The binder covered a mostly helical patch on an ABM domain-containing protein from Gammaproteobacteria. This surface ran from a helix end and its adjoining loop, along a second helix with exposed hydrophobic side chains, to the edge of a strand, with another helix alongside. The binder was a 94-residue helical minibinder.

Target sequence: MELNTDSGHVTVIIDVSFTESPEVVTAFIRDEQTPFIVNQGGDQLERFEWYLDEDSQSGTLIEAFHSPAAWEILADKVLGSPVNIRFGELFTINNFTVLGALTPKLNEKLQAMNPQIKSYVGGAC

Starting binder sequence: GDMTEEEKERAKNKARFLYANMRGYFERQLEEVKEDDPDEELIAEIEDILELLEMAFKEVLELVDNGDDPEAVLKSFQELLSMFFRAYIRLIQQ

Here is the predicted structure of the unmutated complex.
């Protein structure tokens, strides 16, 4: 493991709640959203992982990208897609965290989401 | 803040996300229609939808701030967005 002094990676953490049944939202995640994201993300996407707490009907989505530009490429395909419209129907976003940098275009698009942005300062990978 | 202010802020955040998605969809549609066999009537229709979406969004933010039931306002906004989307899909499938 080496010290990473110049990380370009971006991690996005999205905390949500939902009111539909766990079965409905799980089917959406597995059968609709994940296949779409994998197909559109290709080599840009390092991680796309969902975690749910069925009792509280809450969840967390973790996305990771090699760079802010990689995230922008996927975001341009995803925002406004029918899959992402359905995501917005099923979930309420309670917290939106960005670990890393944003491109200028992403910064403009995400202002309405009021993201918590935290810059990379060091680590190892 | 109190619980009412927290409910208002959550409702506004959801409205912002829903609006960003629907605006993104119609902006993409507008670019595609302009590029791939421009239809001036369809272009004008999409531009009208974008204007109505913005007006509806601004009204939702105001109603959430001033109203007693942010969840009801948000539900009405979702229904309106769904109506725009389905009406447009029917239009382009003809």

All structures were computed rather than measured, and each change in binding reflects how a prediction model judged that variant's interface.

At the start, the binder's first helix made nearly all the contacts. Its Lys14 hydrogen-bonded to target Phe91 and Thr92, its Phe17 lay against target Phe87, Gly88, Ile93 and Met113, and its Asn21 and Arg28 bonded to the target around the Gly80 loop. Each variant was built on, and compared with, the best design so far, called the incumbent. All substitutions were in the binder.

Arg10Leu replaced a first-helix arginine that only grazed target Asn94. The variant was predicted to leave the binder about as able to bind the target as before. Leu10 packed against Asn94, but this small addition at the edge of the site apparently counted for little, and the starting design remained the incumbent.

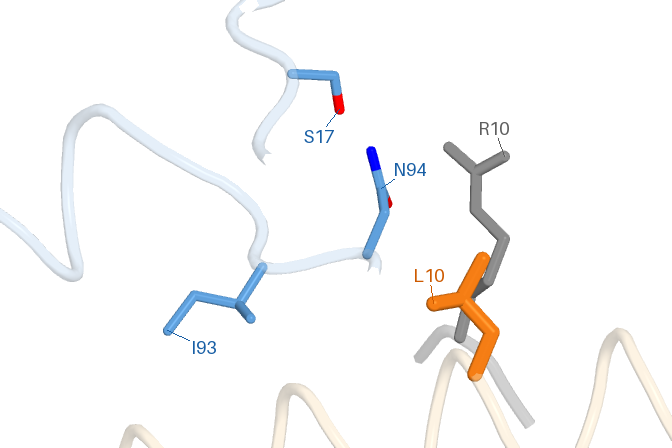
Arg10Leu near target Ser17, Ile93 and Asn94, with the old side chain in gray, the new one in orange and target residues in blue. The close-ups each come from a single predicted structure, whose polar contacts are dashed; only those that persist from model to model count as bonds in the text.

Leu18Ile+Glu40Ser changed a first-helix leucine resting on target Gly88 and a second-helix glutamate with no lasting target contact. Following these substitutions, predicted binding was essentially unaltered. Neither new residue held a contact, and target Ile85 lost its packing with binder Met22 and Phe85. Binder Lys14 gave up its bond to target Thr92, while binder Asn13 and Lys14 gained hydrogen bonds to the target backbone. Gains and losses may have cancelled, and the pair was not kept.

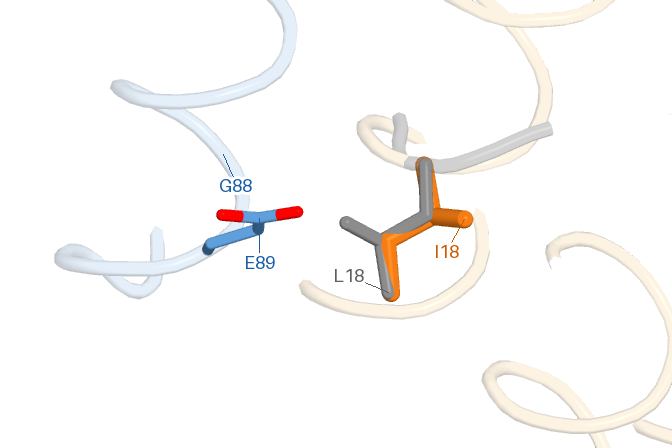
Leu18Ile beside target Gly88 and Glu89.

Glu59Arg+Phe85Arg altered a second-helix glutamate that made no steady contact and a third-helix phenylalanine packed against target Ile85. The bottom line was greatly improved predicted binding, and this variant became the incumbent. Binder Arg85 packed against target Pro82, binder Gln78 reached target Glu89, and Arg59 stayed off the interface. Arginine offers a long nonpolar stem as well as a charged tip, and the added positive charge may have suited this acidic target. Neither substitution was tried alone, so the credit could not be divided.

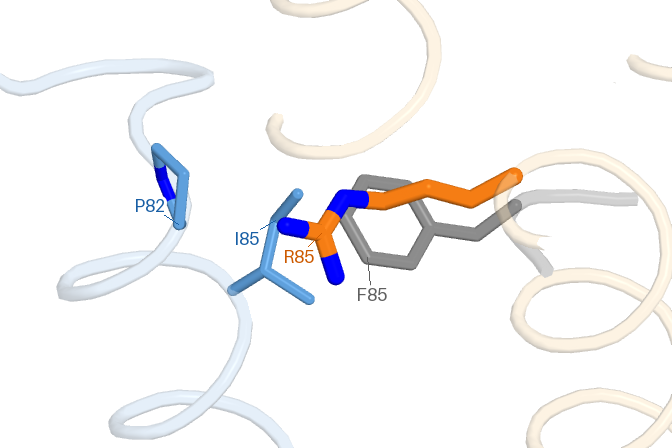
Phe85Arg with target Pro82 and Ile85.

Asn21His+Gln78Leu involved that third-helix glutamine on target Glu89 and an asparagine in the middle of the first helix. Binder Asn21 hydrogen-bonded to target Asn84 and the backbones of Gly80 and Asn84, and packed against Asn84 and Ile85. The variant was expected to be far less able to bind and was discarded. The model could not place it reliably on the target. A histidine ring may have been unable to reproduce the bonds of a compact amide, although Gln78Leu could also have contributed.

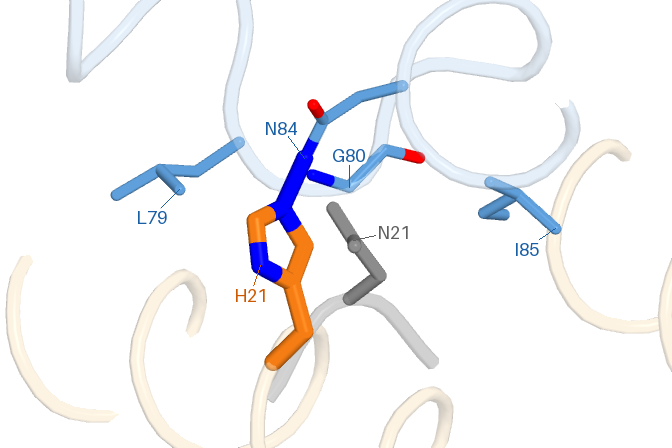
Asn21His among target Leu79, Gly80, Asn84 and Ile85.

Tyr25Met exchanged a first-helix ring that lay against target Gly80 and Ile85. Following the substitution, predicted binding was reduced, and the incumbent stood. Met25 kept only the Gly80 contact, while binder Met22 came off target Ile85 and binder Gln78 off target Glu89. New backbone hydrogen bonds from binder Asn13, Lys14 and Arg16 did not compensate. A flexible chain probably covered this patch less well than a broad ring.

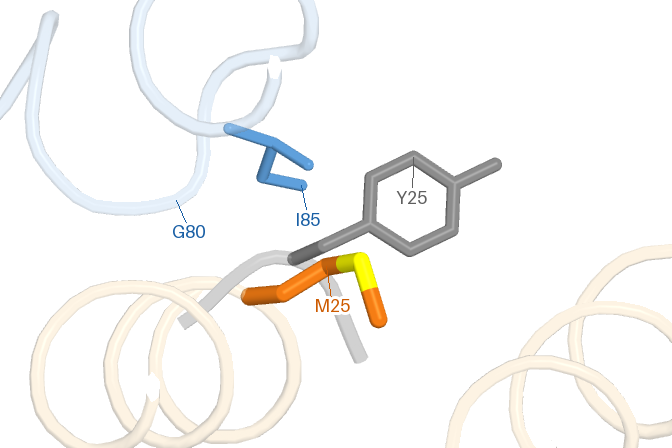
Tyr25Met against target Gly80 and Ile85.

Met22Leu+Arg28Leu replaced two first-helix residues, a methionine on target Ile85 and an arginine bonded to the backbones of target Asp76, Leu79 and Gly80. The net result was poorer predicted binding, so neither was retained. Neither leucine held on to the target, and binder Tyr25 also slipped off Ile85. Leucine has less reach than methionine and no side-chain hydrogen-bond donor, so either change could have been costly.

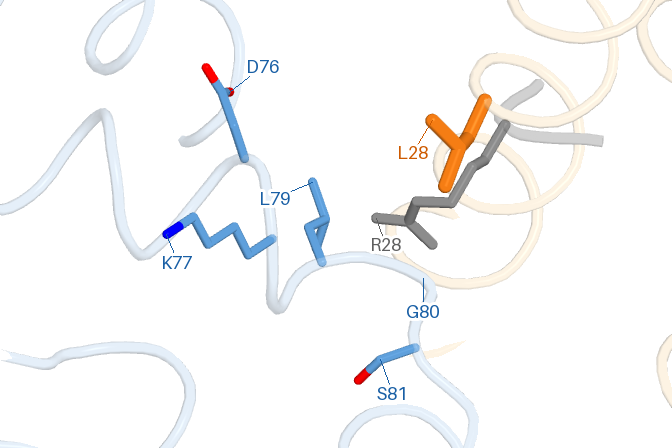
Arg28Leu beside the target stretch that includes Asp76, Leu79 and Gly80.

Leu18Ile+Glu35Arg+Leu81Ala changed the leucine that now packed on target Gly88 and Glu89, along with first-helix and third-helix residues that had no stable target contact. The variant was thought to leave the binder less able to bind and was set aside. None of the new residues engaged the target, and packing was lost between binder Tyr25 and target Ile85 and between binder Gln78 and target Glu89. Leu18Ile had been tolerated in the earlier pair, so the cause may have lain in the different incumbent or in the other substitutions. Shrinking Leu81, for instance, could have loosened the binder's own packing.

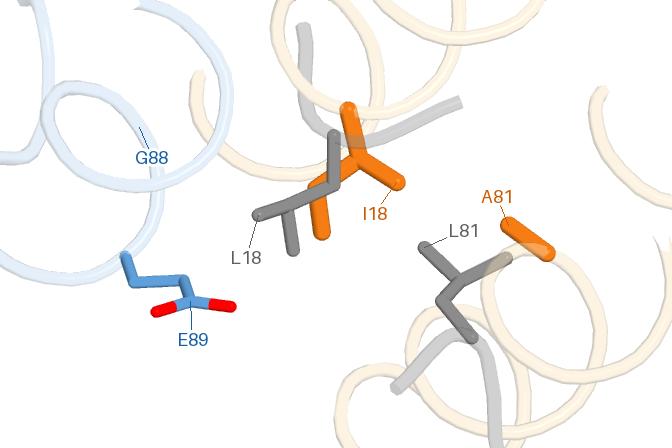
Leu18Ile and Leu81Ala near target Gly88 and Glu89.

Arg28Leu was then made alone, removing the side chain bonded to the backbones of target Asp76, Leu79 and Gly80. Following this substitution, modelled binding was reduced, and the arginine stayed. Leu28 packed on Gly80 but formed no hydrogen bonds. Backbone carbonyls at the end of a helix often lack partners, and arginine can serve several at once, which probably explains why nonpolar contact was a poor replacement.

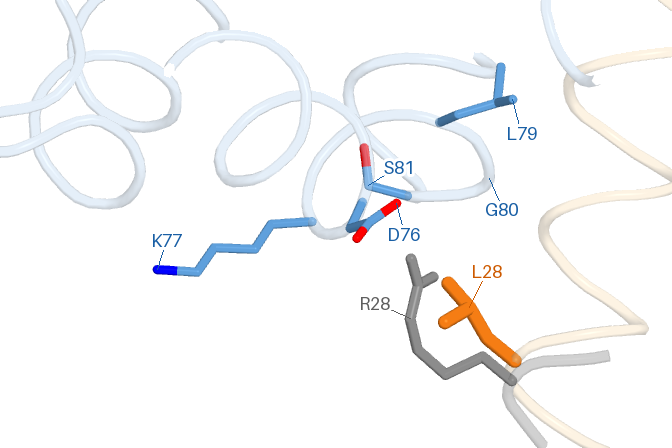
Arg28Leu with target Asp76, Lys77, Leu79, Gly80 and Ser81.

Arg10Phe returned to the arginine that, in this incumbent, hydrogen-bonded to target Asn94. The bottom line was improved predicted binding, and the variant became the incumbent. Phe10 packed against target Thr92, although binder Lys14 lost its bond to the target Phe91 backbone. Since leucine here had made no difference in the starting design, the broad aromatic face may have mattered more than hydrophobicity alone.

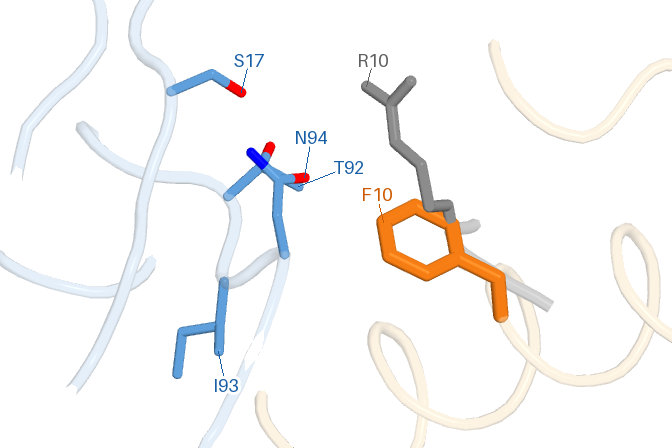
Arg10Phe next to target Thr92, Ile93 and Asn94.

Phe10Asp+Asn21His+Met22Phe altered the ring on target Thr92, the asparagine bonded to target Gly80 and Asn84, and the methionine on target Ile85. The variant was predicted to be far less able to bind and was dropped. No dependable bound arrangement emerged. Asn21His had now appeared in two such variants, which made it a suspect, but a new negative charge at position 10 or a rigid ring at 22 might have been just as disruptive.

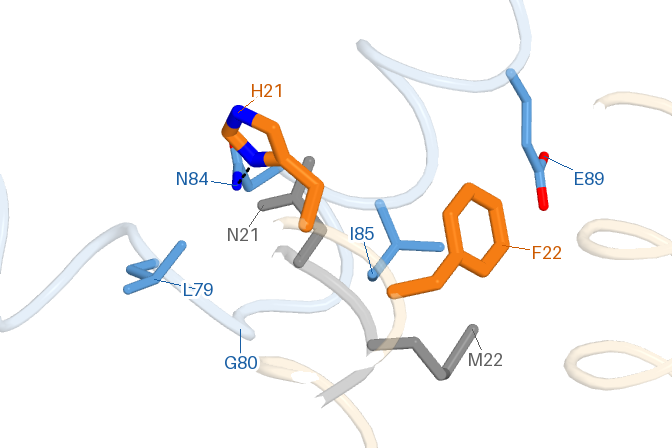
Asn21His and Met22Phe near target Gly80, Asn84, Ile85 and Glu89.

Arg16Leu replaced a first-helix arginine lying against target Ala112. Following the substitution, predicted binding was sharply reduced, and the incumbent was unchanged. Leu16 still packed on Ala112, and binder Lys14 even gained bonds to the backbones of target Gly88 and Phe91. The contacts did not explain the loss, though the arginine's charge may have mattered.

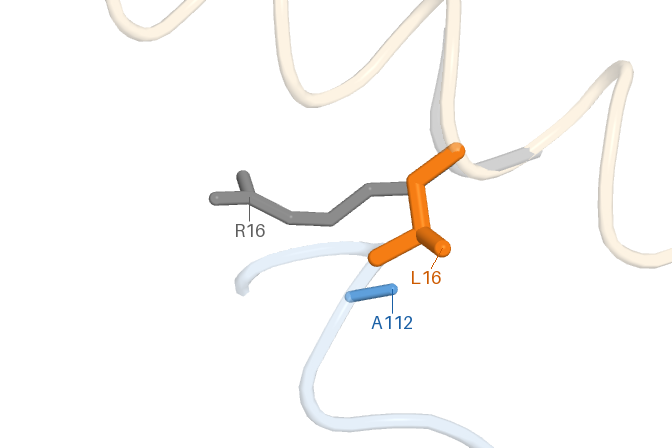
Arg16Leu beside target Ala112.

Lys14Ser+Phe17Ser+Tyr25Val shortened three first-helix side chains. The lysine bonded to target Thr92, the phenylalanine sat against target Phe87, Gly88, Ile93 and Met113, and the tyrosine covered target Gly80 and Ile85. The upshot was much poorer predicted binding, and the variant was rejected. Its position on the target was left uncertain. Emptying the hydrophobic site filled by Phe17 was a plausible cause, but the three effects could not be separated.

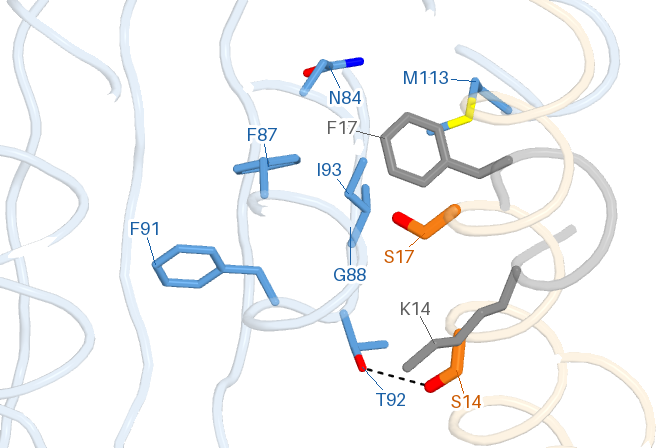
Phe17Ser and Lys14Ser with target Phe87, Gly88, Thr92, Ile93 and Met113.

Asn21Tyr+Arg28Phe+Arg85Val changed both binder residues that hydrogen-bonded around the target's Gly80 loop, plus the third-helix arginine, which by now only brushed target Pro82 and Ile85. The variant was expected to leave the binder far less able to bind and was not carried forward. The model found no convincing way to seat it. Tyrosine may have been too large for the asparagine's place, and phenylalanine could not supply Arg28's bonds, though no single substitution could be blamed.

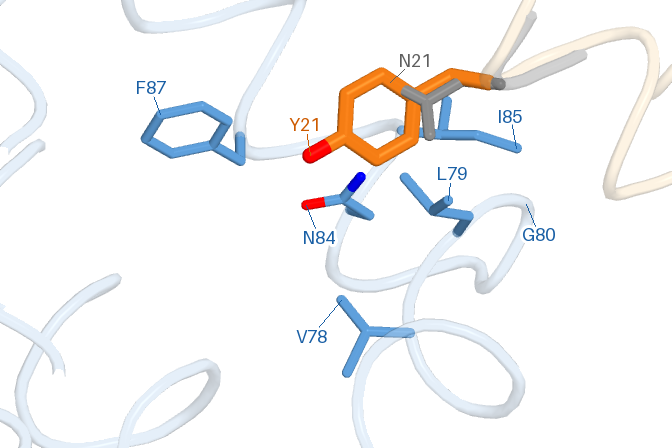
Asn21Tyr, with the variant overlaid on the incumbent's pose, near target Gly80, Asn84, Ile85 and Phe87.

Met22Ala trimmed the methionine that packed against target Ile85. Following this substitution, computed binding was greatly reduced, so Met22 was kept. Ala22 did not reach the target, and binder Leu18 lost its contact with target Gly88, despite added contacts from binder Lys14. Leucine at position 22 had also failed to hold Ile85, suggesting that methionine's length helped close this hydrophobic patch.

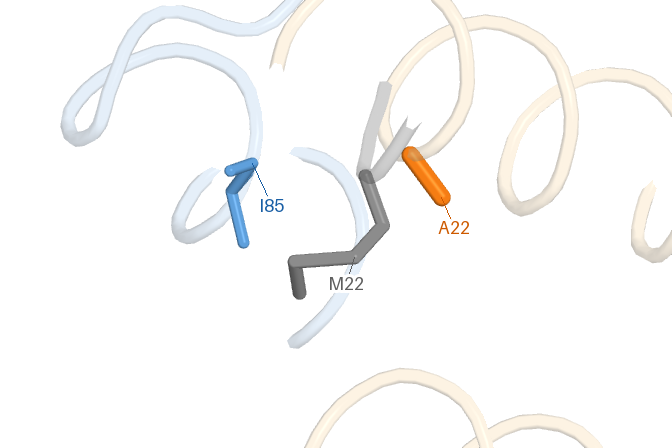
Met22Ala opposite target Ile85.

Tyr88Lys replaced a third-helix tyrosine with no persistent target contact. On balance, predicted binding improved, and the variant became the incumbent. Lys88 only skimmed target Pro82. Binder Lys14 gained bonds to the backbones of target Gly88, Glu89 and Phe91, but binder Phe10 and Lys14 both left target Thr92, and binder Asn21 lost its bond to the target Asn84 backbone. These mixed changes gave no clear explanation, although extra positive charge may have helped.

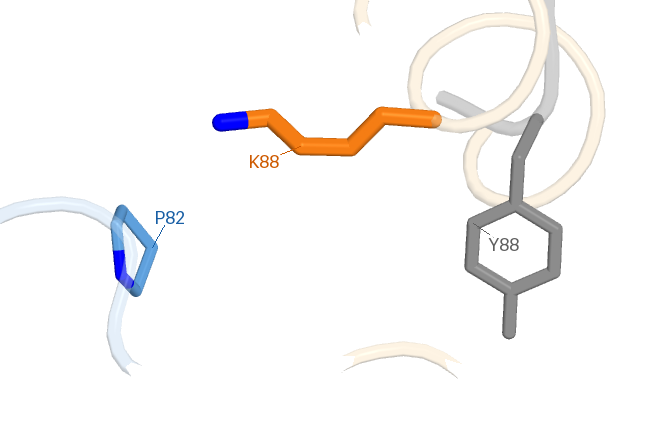
Tyr88Lys near target Pro82.

Glu9Arg+Gly24Leu+Ile92Leu combined changes at a first-helix glycine that just grazed target Gly80 and at first-helix and third-helix positions without steady contacts. The variant was predicted to leave the binder better able to bind, and it became the incumbent. Leu24 packed against target Leu79, Arg9 lightly touched target Asn94, and Leu92 made no lasting contact. Replacing glycine plausibly both steadied the helix and added hydrophobic contact, but that substitution was never tested alone.

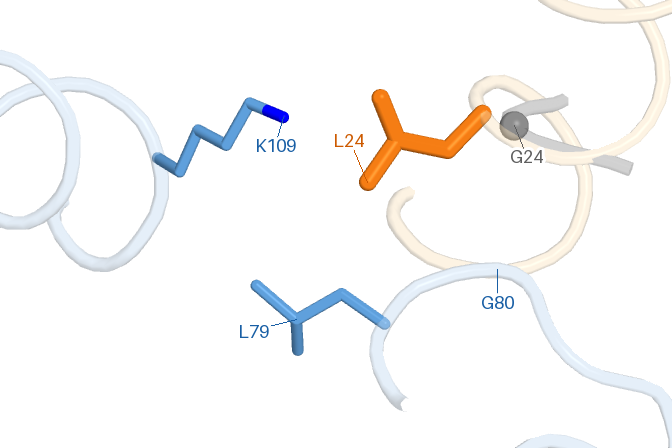
Gly24Leu with target Leu79, Gly80 and Lys109.

That variant was the best design overall, with a confidently modelled interface and far better predicted binding than the start. It carried Glu9Arg+Arg10Phe+Gly24Leu+Glu59Arg+Phe85Arg+Tyr88Lys+Ile92Leu. In its model, binder Phe10 lay on target Thr92 and Asn94, Tyr25 rested on target Pro82, and Arg85 formed a salt bridge with target Glu89. Two like-charge pairs remained, binder Arg28 near target Lys109 and binder Arg85 near target Arg86.

Final binder sequence: GDMTEEEKRFAKNKARFLYANMRLYFERQLEEVKEDDPDEELIAEIEDILELLEMAFKRVLELVDNGDDPEAVLKSFQELLSMFRRAKIRLLQQ

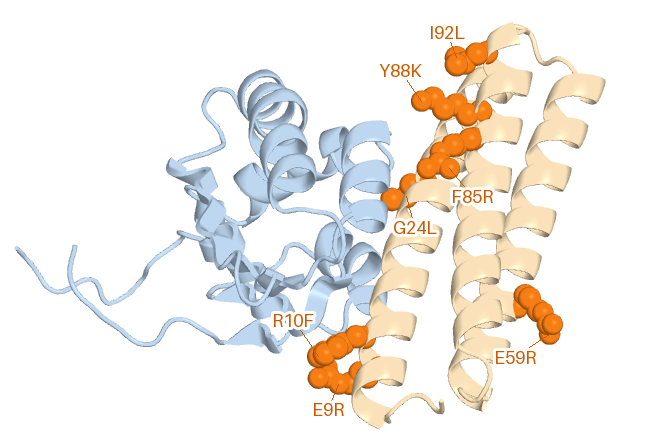
The final complex, with the target in pale blue, the binder in pale orange and side chains that differ from the start as orange spheres.

Overall, the predictions favored a helix that combined hydrophobic packing with hydrogen bonds to the target's exposed backbone. The nonpolar contacts came from binder Phe17 against target Phe87, Ile93 and Met113, Leu18 over target Gly88, a long Met22 on target Ile85, and an aromatic Tyr25 by the Gly80 loop. The polar contacts came from a compact Asn21 at target Gly80 and Asn84, Arg28 at target Asp76 and Leu79, and Lys14 at target Gly88, Glu89 and Phe91. Support was most direct for binder positions 16, 22, 25 and 28, where single substitutions lowered predicted binding, whereas 14, 17, 18 and 21 were changed only in combinations.

At the margins, the predictions favored phenylalanine at binder position 10 and lysine at 88 and, less certainly, leucine at 24 and arginine at 85. Every retained variant except Arg10Phe added positive charge, although Glu35Arg did not rescue its variant. The predictions argued against shortening Met22, replacing the Tyr25 ring with methionine, exchanging Arg16 or Arg28 for leucine and, more tentatively, putting a ring at position 21.